Q: What are the two sequences?

A: The target is the hydrogenase maturation factor HypA from an Acidobacteriota bacterium: MHELGIAENILEIVRQSIPEGLARDIRKIRVRVGRFAGVVPDSLDFCFGVMAGESEMPGAALLIEEVPTSCRCRGCGREFELEELVFLCPHCGGSDLEVISGKELEVVDIELVDHGGEAL

The starting design is a 65-residue minibinder: QIEIRLKRDIYESEISPRLFIKLLRIIIKAIRSGEYSEHYDSIFEELEEMYYENPDEIEEYLEEQ

In silico complex, binder last:
């Protein structure tokens, strides 16, 4: 897992979404991270903090929302939340599961400080 | 506060040689100041992997400085 490259892509996404003149005003970047996204939230948070501090948006911090894992059993059609890394349907014991949520890795919100009339 | 709502999938970007050198300097500074933590280990390991995968790119950047 390469949290540095993921953190860099978050910065790139924000750059594409925000005018350059507002980068210093960015405070929070909300990201959704599923358990099966292959990312350790604490490591991502740390990597982002280091990289943001060396960027044009040094005040930016991540708000990481962890997304629960949910599956649908292809054998019996039932949906359930997966609480552990045990890939078995709790209703029928089948192992043919479709992951419905828990793979998310996405930026969903950018919060900026509102200076109002501060001419920068 | 101003909020911008969006939905953008996150992928893995390559780290530029410039950023590579900056991150290495940050690690060295953390070691010298006694602020080193295990999180810095994983950053260092990732930088090490990047260097071994394409050392010429890093070396060319250093020569141009």
């Amino acid at each position: 897992m390469h949290e540095l490259g993921i953190a860099e892509n978050i910065l790139e996404i924000v750059r594409q979404s925000i005018p350059e003149g507002l980068a210093r005003d960015i405070r929070k970047i909300r990201v959704r991270v599923g358990r099966f996204a292959g990312v350790v939230p604490d490591s991502l948070d740390f990597c982002f903090g280091v990289m943001a501090g060396e960027s044009e948006m040094p005040g930016a911090a991540l708000l990481i929302e962890e997304v629960p894992t949910s599956c649908r059993c292809r054998g019996c059609g039932r949906e359930f939340e997966l609480e552990e890394l045990v890939f078995l349907c709790p209703h029928c014991g089948g192992s043919d599961l479709e992951v419905i949520s828990g793979k998310e890795l996405e930026v969903v919100d950018i919060e900026l400080v509102d200076h109002g009339g501060e001419a920068l | 506060q101003i909020e911008i709502r969006l939905k953008r999938d996150i992928y893995e970007s390559e780290i530029s040689p410039r950023l590579f050198i900056k991150l290495l300097r940050i690690i060295i500074k953390a070691i010298r100041s006694g602020e080193y933590s295990e999180h810095y280990d994983s950053i260092f390991e990732e930088l090490e992997e990047m260097y071994y995968e394409n050392p010429d790119e890093i070396e060319e950047y250093l020569e141009e400085q």

Q: Where does the binder sit?

A: Its opening strand pairs with the target's edge strand around I110 and L112. The following loop runs past the target's E106 and onto its first helix, while two binder helices cover the target's L4, F46, V50 and M51. All structures and binding effects here are inferred by computation, not observed. Each mutant is compared with the parent, the best design so far.

Q: What does Y to H at position 11, in the binder's loop, do?

A: It is predicted to be neutral, so the parent stays. Both residues hydrogen bond to the target's N9 through their backbone, which probably explains why the choice of ring matters little.

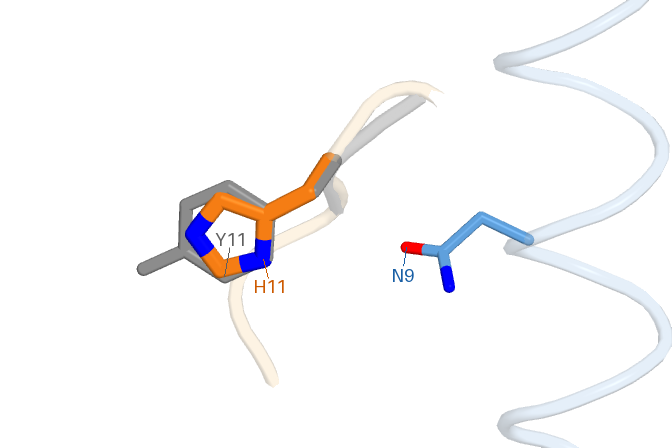
Y to H at position 11 beside target N9, with the old side chain gray, the new one orange and target residues blue. Dashes in these pictures mark polar contacts in a single prediction; the description keeps to bonds found in a majority of the models.

Q: And E to R at position 63, in the third helix?

A: The prediction is essentially unchanged. Neither side chain makes steady contact with the target, so the charge reversal has little to act on.

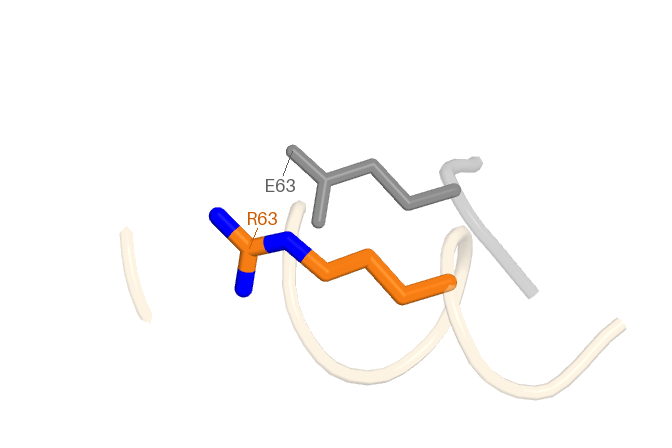
E to R at position 63, with no target residue near enough to draw.

Q: What about E to A at position 12, in the loop?

A: This mutant comes out about level and is not kept. Glutamate hydrogen bonds to the target's H2 and lies against H2 and G5; alanine retains only G5. New hydrogen bonds may compensate, from binder Q1 to target E111 and from binder E46 to the backbone of target E3 and G5.

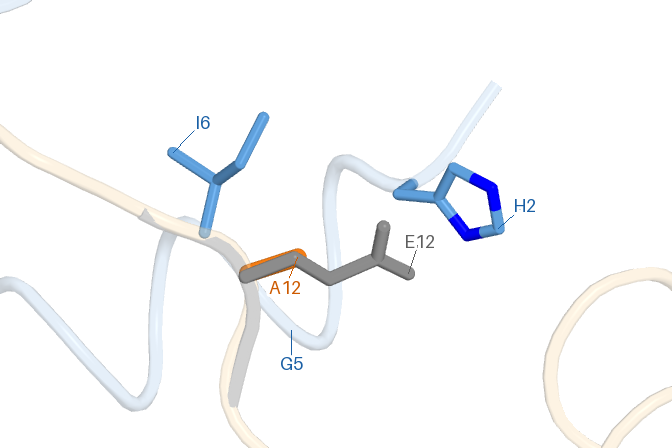
E to A at position 12, with target H2, G5 and I6.

Q: How does E to L at position 46, in the second helix, fare?

A: It comes out behind in the prediction. Glutamate rests on the target's H2 and L4 and hydrogen bonds to the L4 backbone, though it sits near the like charge of target E3. Leucine removes that repulsion but only grazes M1 and L4, and binder I15 and I43 lose hydrophobic contacts. The lost packing and hydrogen bond seem to outweigh the relief.

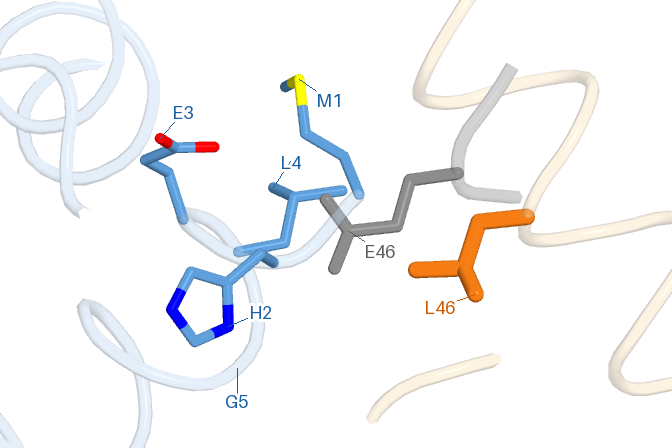
E to L at position 46, with target residues M1 through G5.

Q: And E to K at position 46?

A: That is predicted to be beneficial, and the mutant becomes the parent. Lysine also ends the repulsion with target E3, but its long chain still lies against L4, and binder I43 gains contact with target M1. A positive charge plausibly suits the acidic neighbor, although no salt bridge appears.

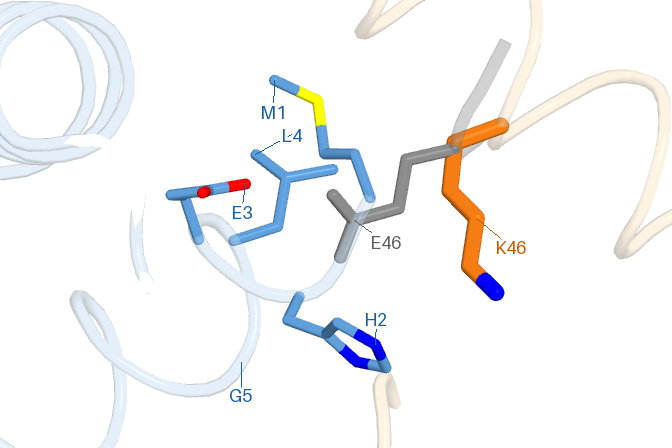
E to K at position 46, with target residues M1 through G5.

Q: What happens with I to M at position 43, in the same helix?

A: The mutant comes out ahead in the prediction and takes over as parent, keeping K46. Isoleucine touches the target's M1, L4 and F46; methionine touches just L4 and F46. An unbranched, flexible chain may fit this hydrophobic patch more comfortably, but the contacts alone do not explain the gain.

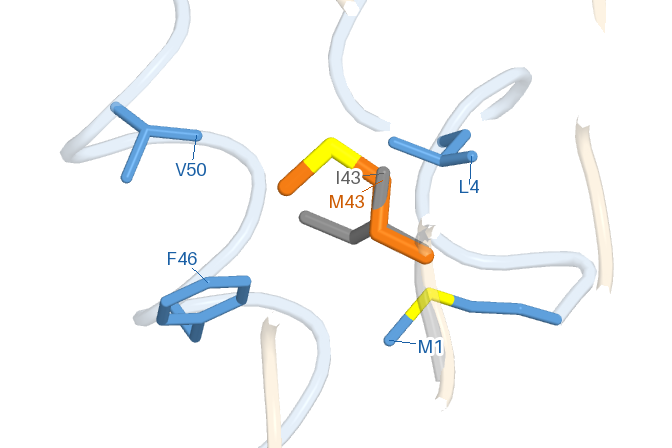
I to M at position 43, with target M1, L4, F46 and V50.

Q: What about L to V at position 6, just past the binder's strand?

A: The predicted effect is neutral, and leucine stays. Valine gives up packing against the target's V108 and D109 but holds V107, I110 and the backbone hydrogen bond to V108. Binder K7 leaves target E106 and forms backbone bonds with V107 and V108, perhaps offsetting the loss.

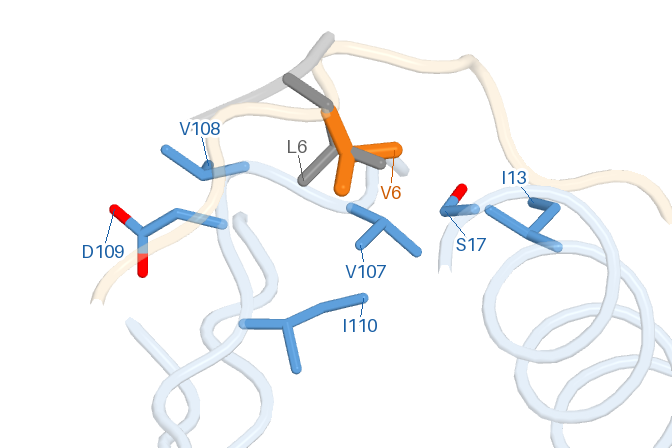
L to V at position 6, with target I13, S17 and V107 through I110.

Q: Next door, what does K to N at position 7 do?

A: It is predicted to be strongly deleterious. Lysine lies against the target's acidic E106, whereas asparagine makes backbone bonds with V107 and V108. Binder L6 loses target V108 and D109, and binder I10 loses target I6. The previous mutant shifts similarly around position 7 without penalty, so losing the E106 contact cannot be the whole reason.

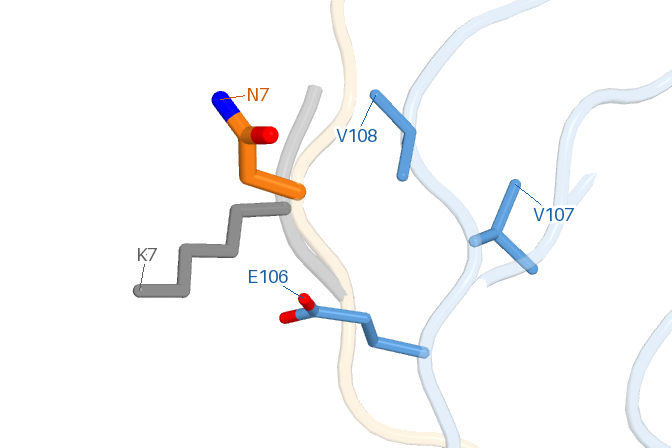
K to N at position 7, with target E106, V107 and V108.

Q: What does Y to H at position 11 do in the current parent?

A: Again the prediction hardly moves, and tyrosine stays. The backbone hydrogen bond to target N9 persists with either side chain.

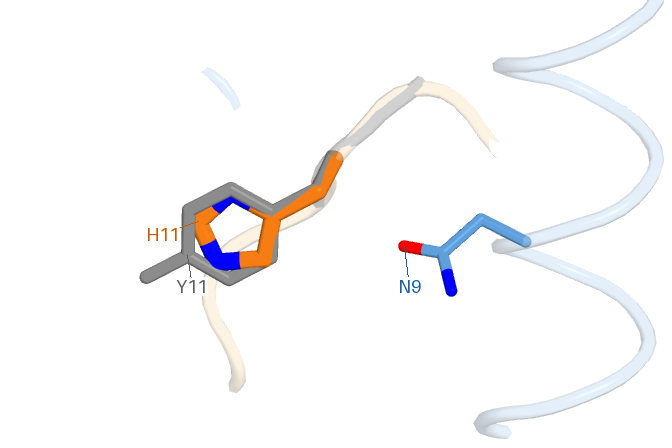
Y to H at position 11, with target N9.

Q: How about K to S at position 7?

A: This mutant falls far behind in the prediction. No reliable bound arrangement emerges, so there are no new contacts to read. Serine lacks both the reach and the charge that lysine brings to target E106.

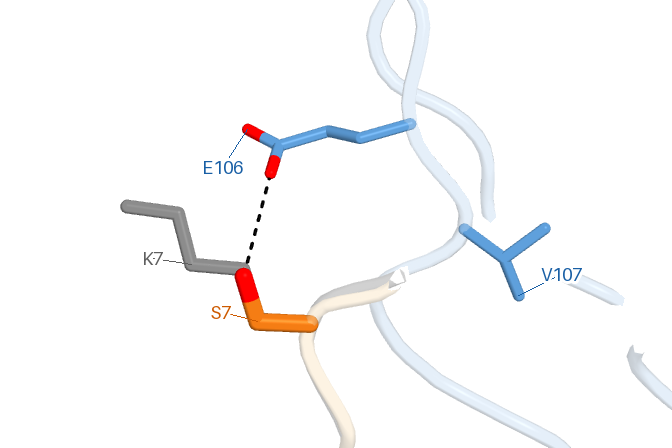
K to S at position 7, with target E106 and V107.

Q: And L to F at position 23, in the binder's first helix?

A: The mutation is predicted to be highly deleterious. Leucine sits against the target's L4 and M51, and phenylalanine adds M1, F46, C47 and V50. However, binder K22 loses its hydrogen bond to target E54, K29 loses its salt bridge there, and H39 leaves target F46. The ring probably takes up too much room, gaining contacts while displacing the surrounding helices.

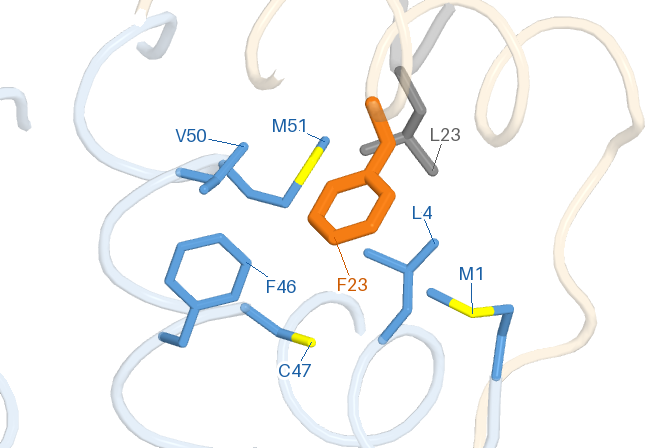
L to F at position 23, with target M1, L4, F46, C47, V50 and M51.

Q: What comes of E to H at position 12?

A: It comes out behind in the prediction. In this parent, glutamate hydrogen bonds to target H2 and touches H2, G5 and I6; histidine keeps only G5. Binder L19 also loses target E8, and the K22 and K29 bonds to target E54 disappear. Since alanine is tolerated in the starting design, awkward fit may matter more than the missing H2 bond.

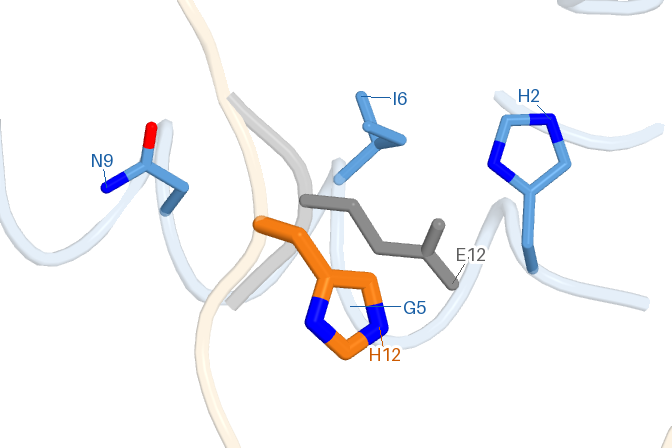
E to H at position 12, with target H2, G5, I6 and N9.

Q: What about K to T at position 7?

A: A large loss is predicted, and the binder has no dependable placement. Short, branched and uncharged, threonine is presumably a poor substitute for lysine alongside target E106.

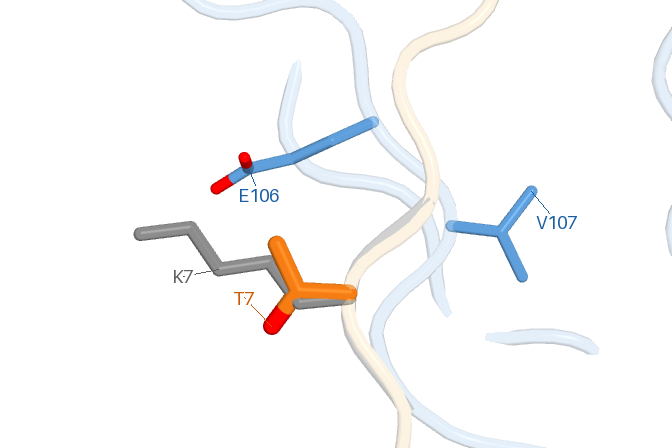
K to T at position 7, with target E106 and V107.

Q: And K to H at position 7?

A: It lands far behind the parent in the prediction, again without a trustworthy bound structure. Histidine is larger than threonine but has a rigid, mostly uncharged ring. Together, the substitutions suggest that lysine's length, flexibility and charge suit the area near target E106, without separating those properties.

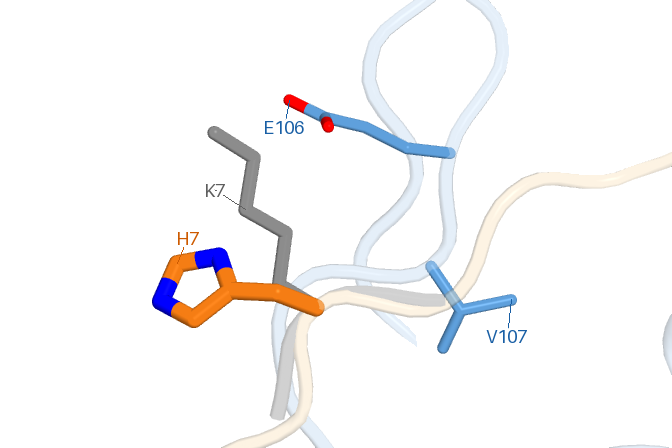
K to H at position 7, with target E106 and V107.

Q: How does E to M at position 12 turn out?

A: It is predicted to be severely deleterious. Methionine still touches target H2 and G5 but loses I6 and the hydrogen bond. Binder L19 comes off target E8 and M51, and K22 loses its bond to E54. Matching glutamate's approximate length is apparently not enough.

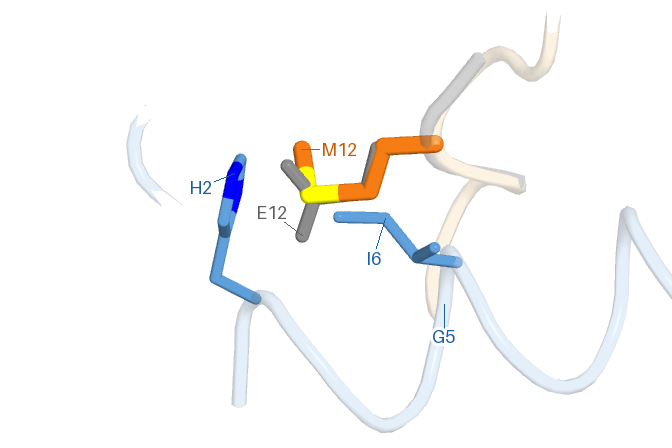
E to M at position 12, with target H2, G5 and I6.

Q: What does Q to Y at position 1, the binder's tip, do?

A: The prediction puts it behind the parent. Glutamine only brushes the target's E111, L112 and D114, while tyrosine settles against E111. Meanwhile binder I2 loses its packing with target L112, and L6 exchanges V108 and D109 for S17. The new contact may pull the strand out of its better seating.

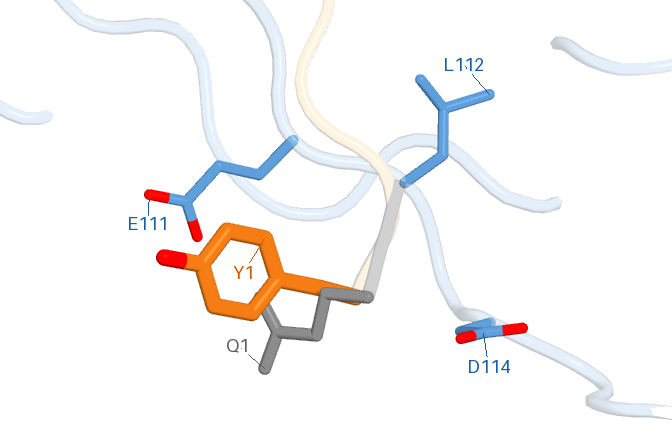
Q to Y at position 1, with target E111, L112 and D114.

Q: And E to T at position 12?

A: This mutant comes out far behind in the prediction. Threonine merely skims target H2, G5, I6 and N9, with no hydrogen bond to H2. Binder M43 gains target C47 and V50, but L19 loses E8 and K29 loses its E54 salt bridge. A branch so close to the backbone may sit badly against the target's helix.

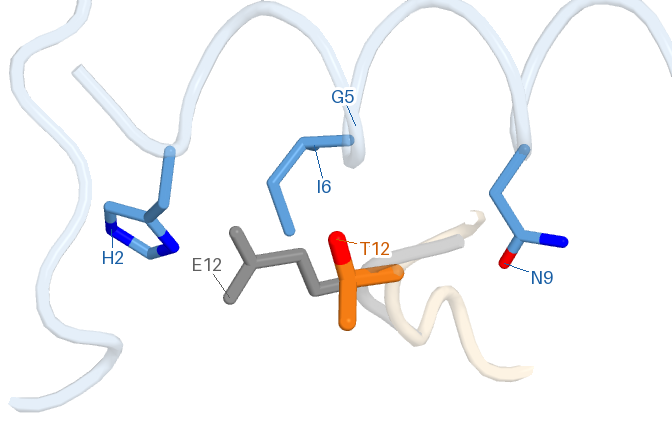
E to T at position 12, with target H2, G5, I6 and N9.

Q: What about I to F at position 2, in the strand?

A: It is predicted to be neutral and is not carried forward. Both residues pair with the backbone of target L112 and lie against L112 and D114, so this spot seems to have room for either hydrophobic shape.

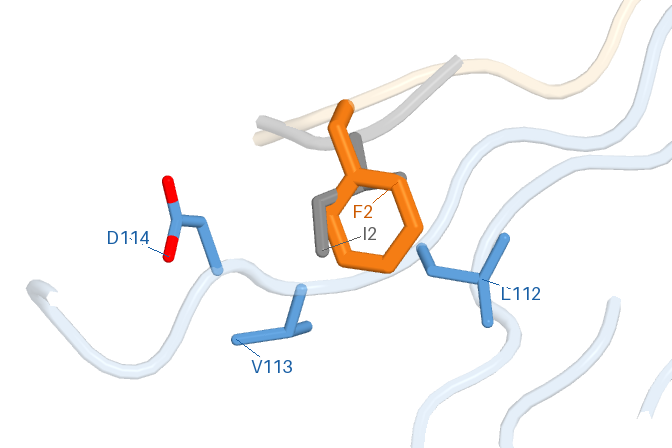
I to F at position 2, with target L112, V113 and D114.

Q: And E to D at position 12?

A: The mutation is predicted to be strongly deleterious, leaving no credible bound arrangement. Aspartate keeps the charge but is one carbon shorter, which may misplace it relative to target H2. With alanine tolerated in the starting design, a badly placed side chain may cost more than a minimal one.

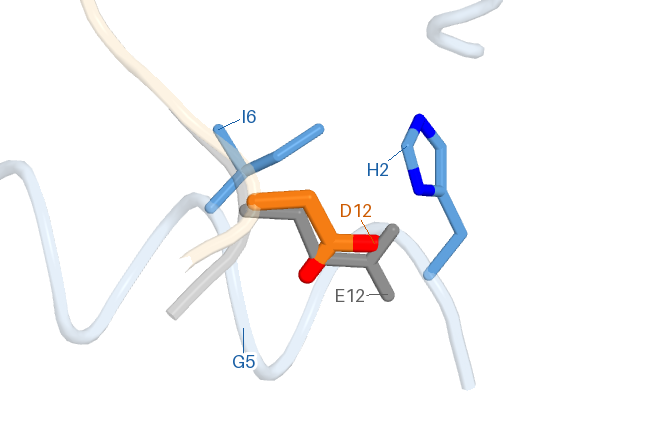
E to D at position 12, with target H2, G5 and I6.

Q: Which design is best overall?

A: The one carrying E to K at position 46 and I to M at position 43. It comes out ahead of the start in the prediction, with a confidently modelled interface: QIEIRLKRDIYESEISPRLFIKLLRIIIKAIRSGEYSEHYDSMFEKLEEMYYENPDEIEEYLEEQ

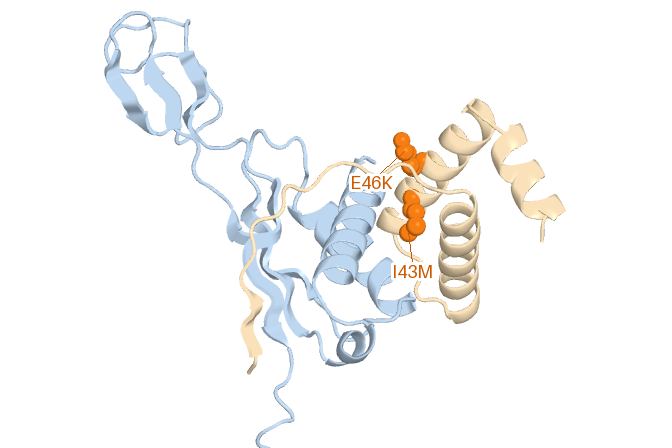
The final complex, with the target pale blue, the binder pale orange and the side chains changed from the start as orange spheres.

Q: What does this target want from a binder?

A: The predictions favor backbone pairing along the target's edge strand, supported by hydrophobic binder residues at positions 2, 4, 6 and 10. Position 2 accepts phenylalanine, and position 6 valine. In the loop, they favor lysine at 7 beside target E106 and glutamate at 12 beside target H2, although alanine at 12 is neutral in the starting design. Position 11 takes either tyrosine or histidine.

Around the target's L4, F46 and M51, the predictions favor moderately sized hydrophobic side chains, leucine at 23 and methionine at 43, with lysine at 46 near target E3. They disfavor N, S, T or H at 7; H, M, T or D at 12; leucine at 46; and tyrosine at 1 or phenylalanine at 23, whose added contacts come at the expense of those made by other binder residues.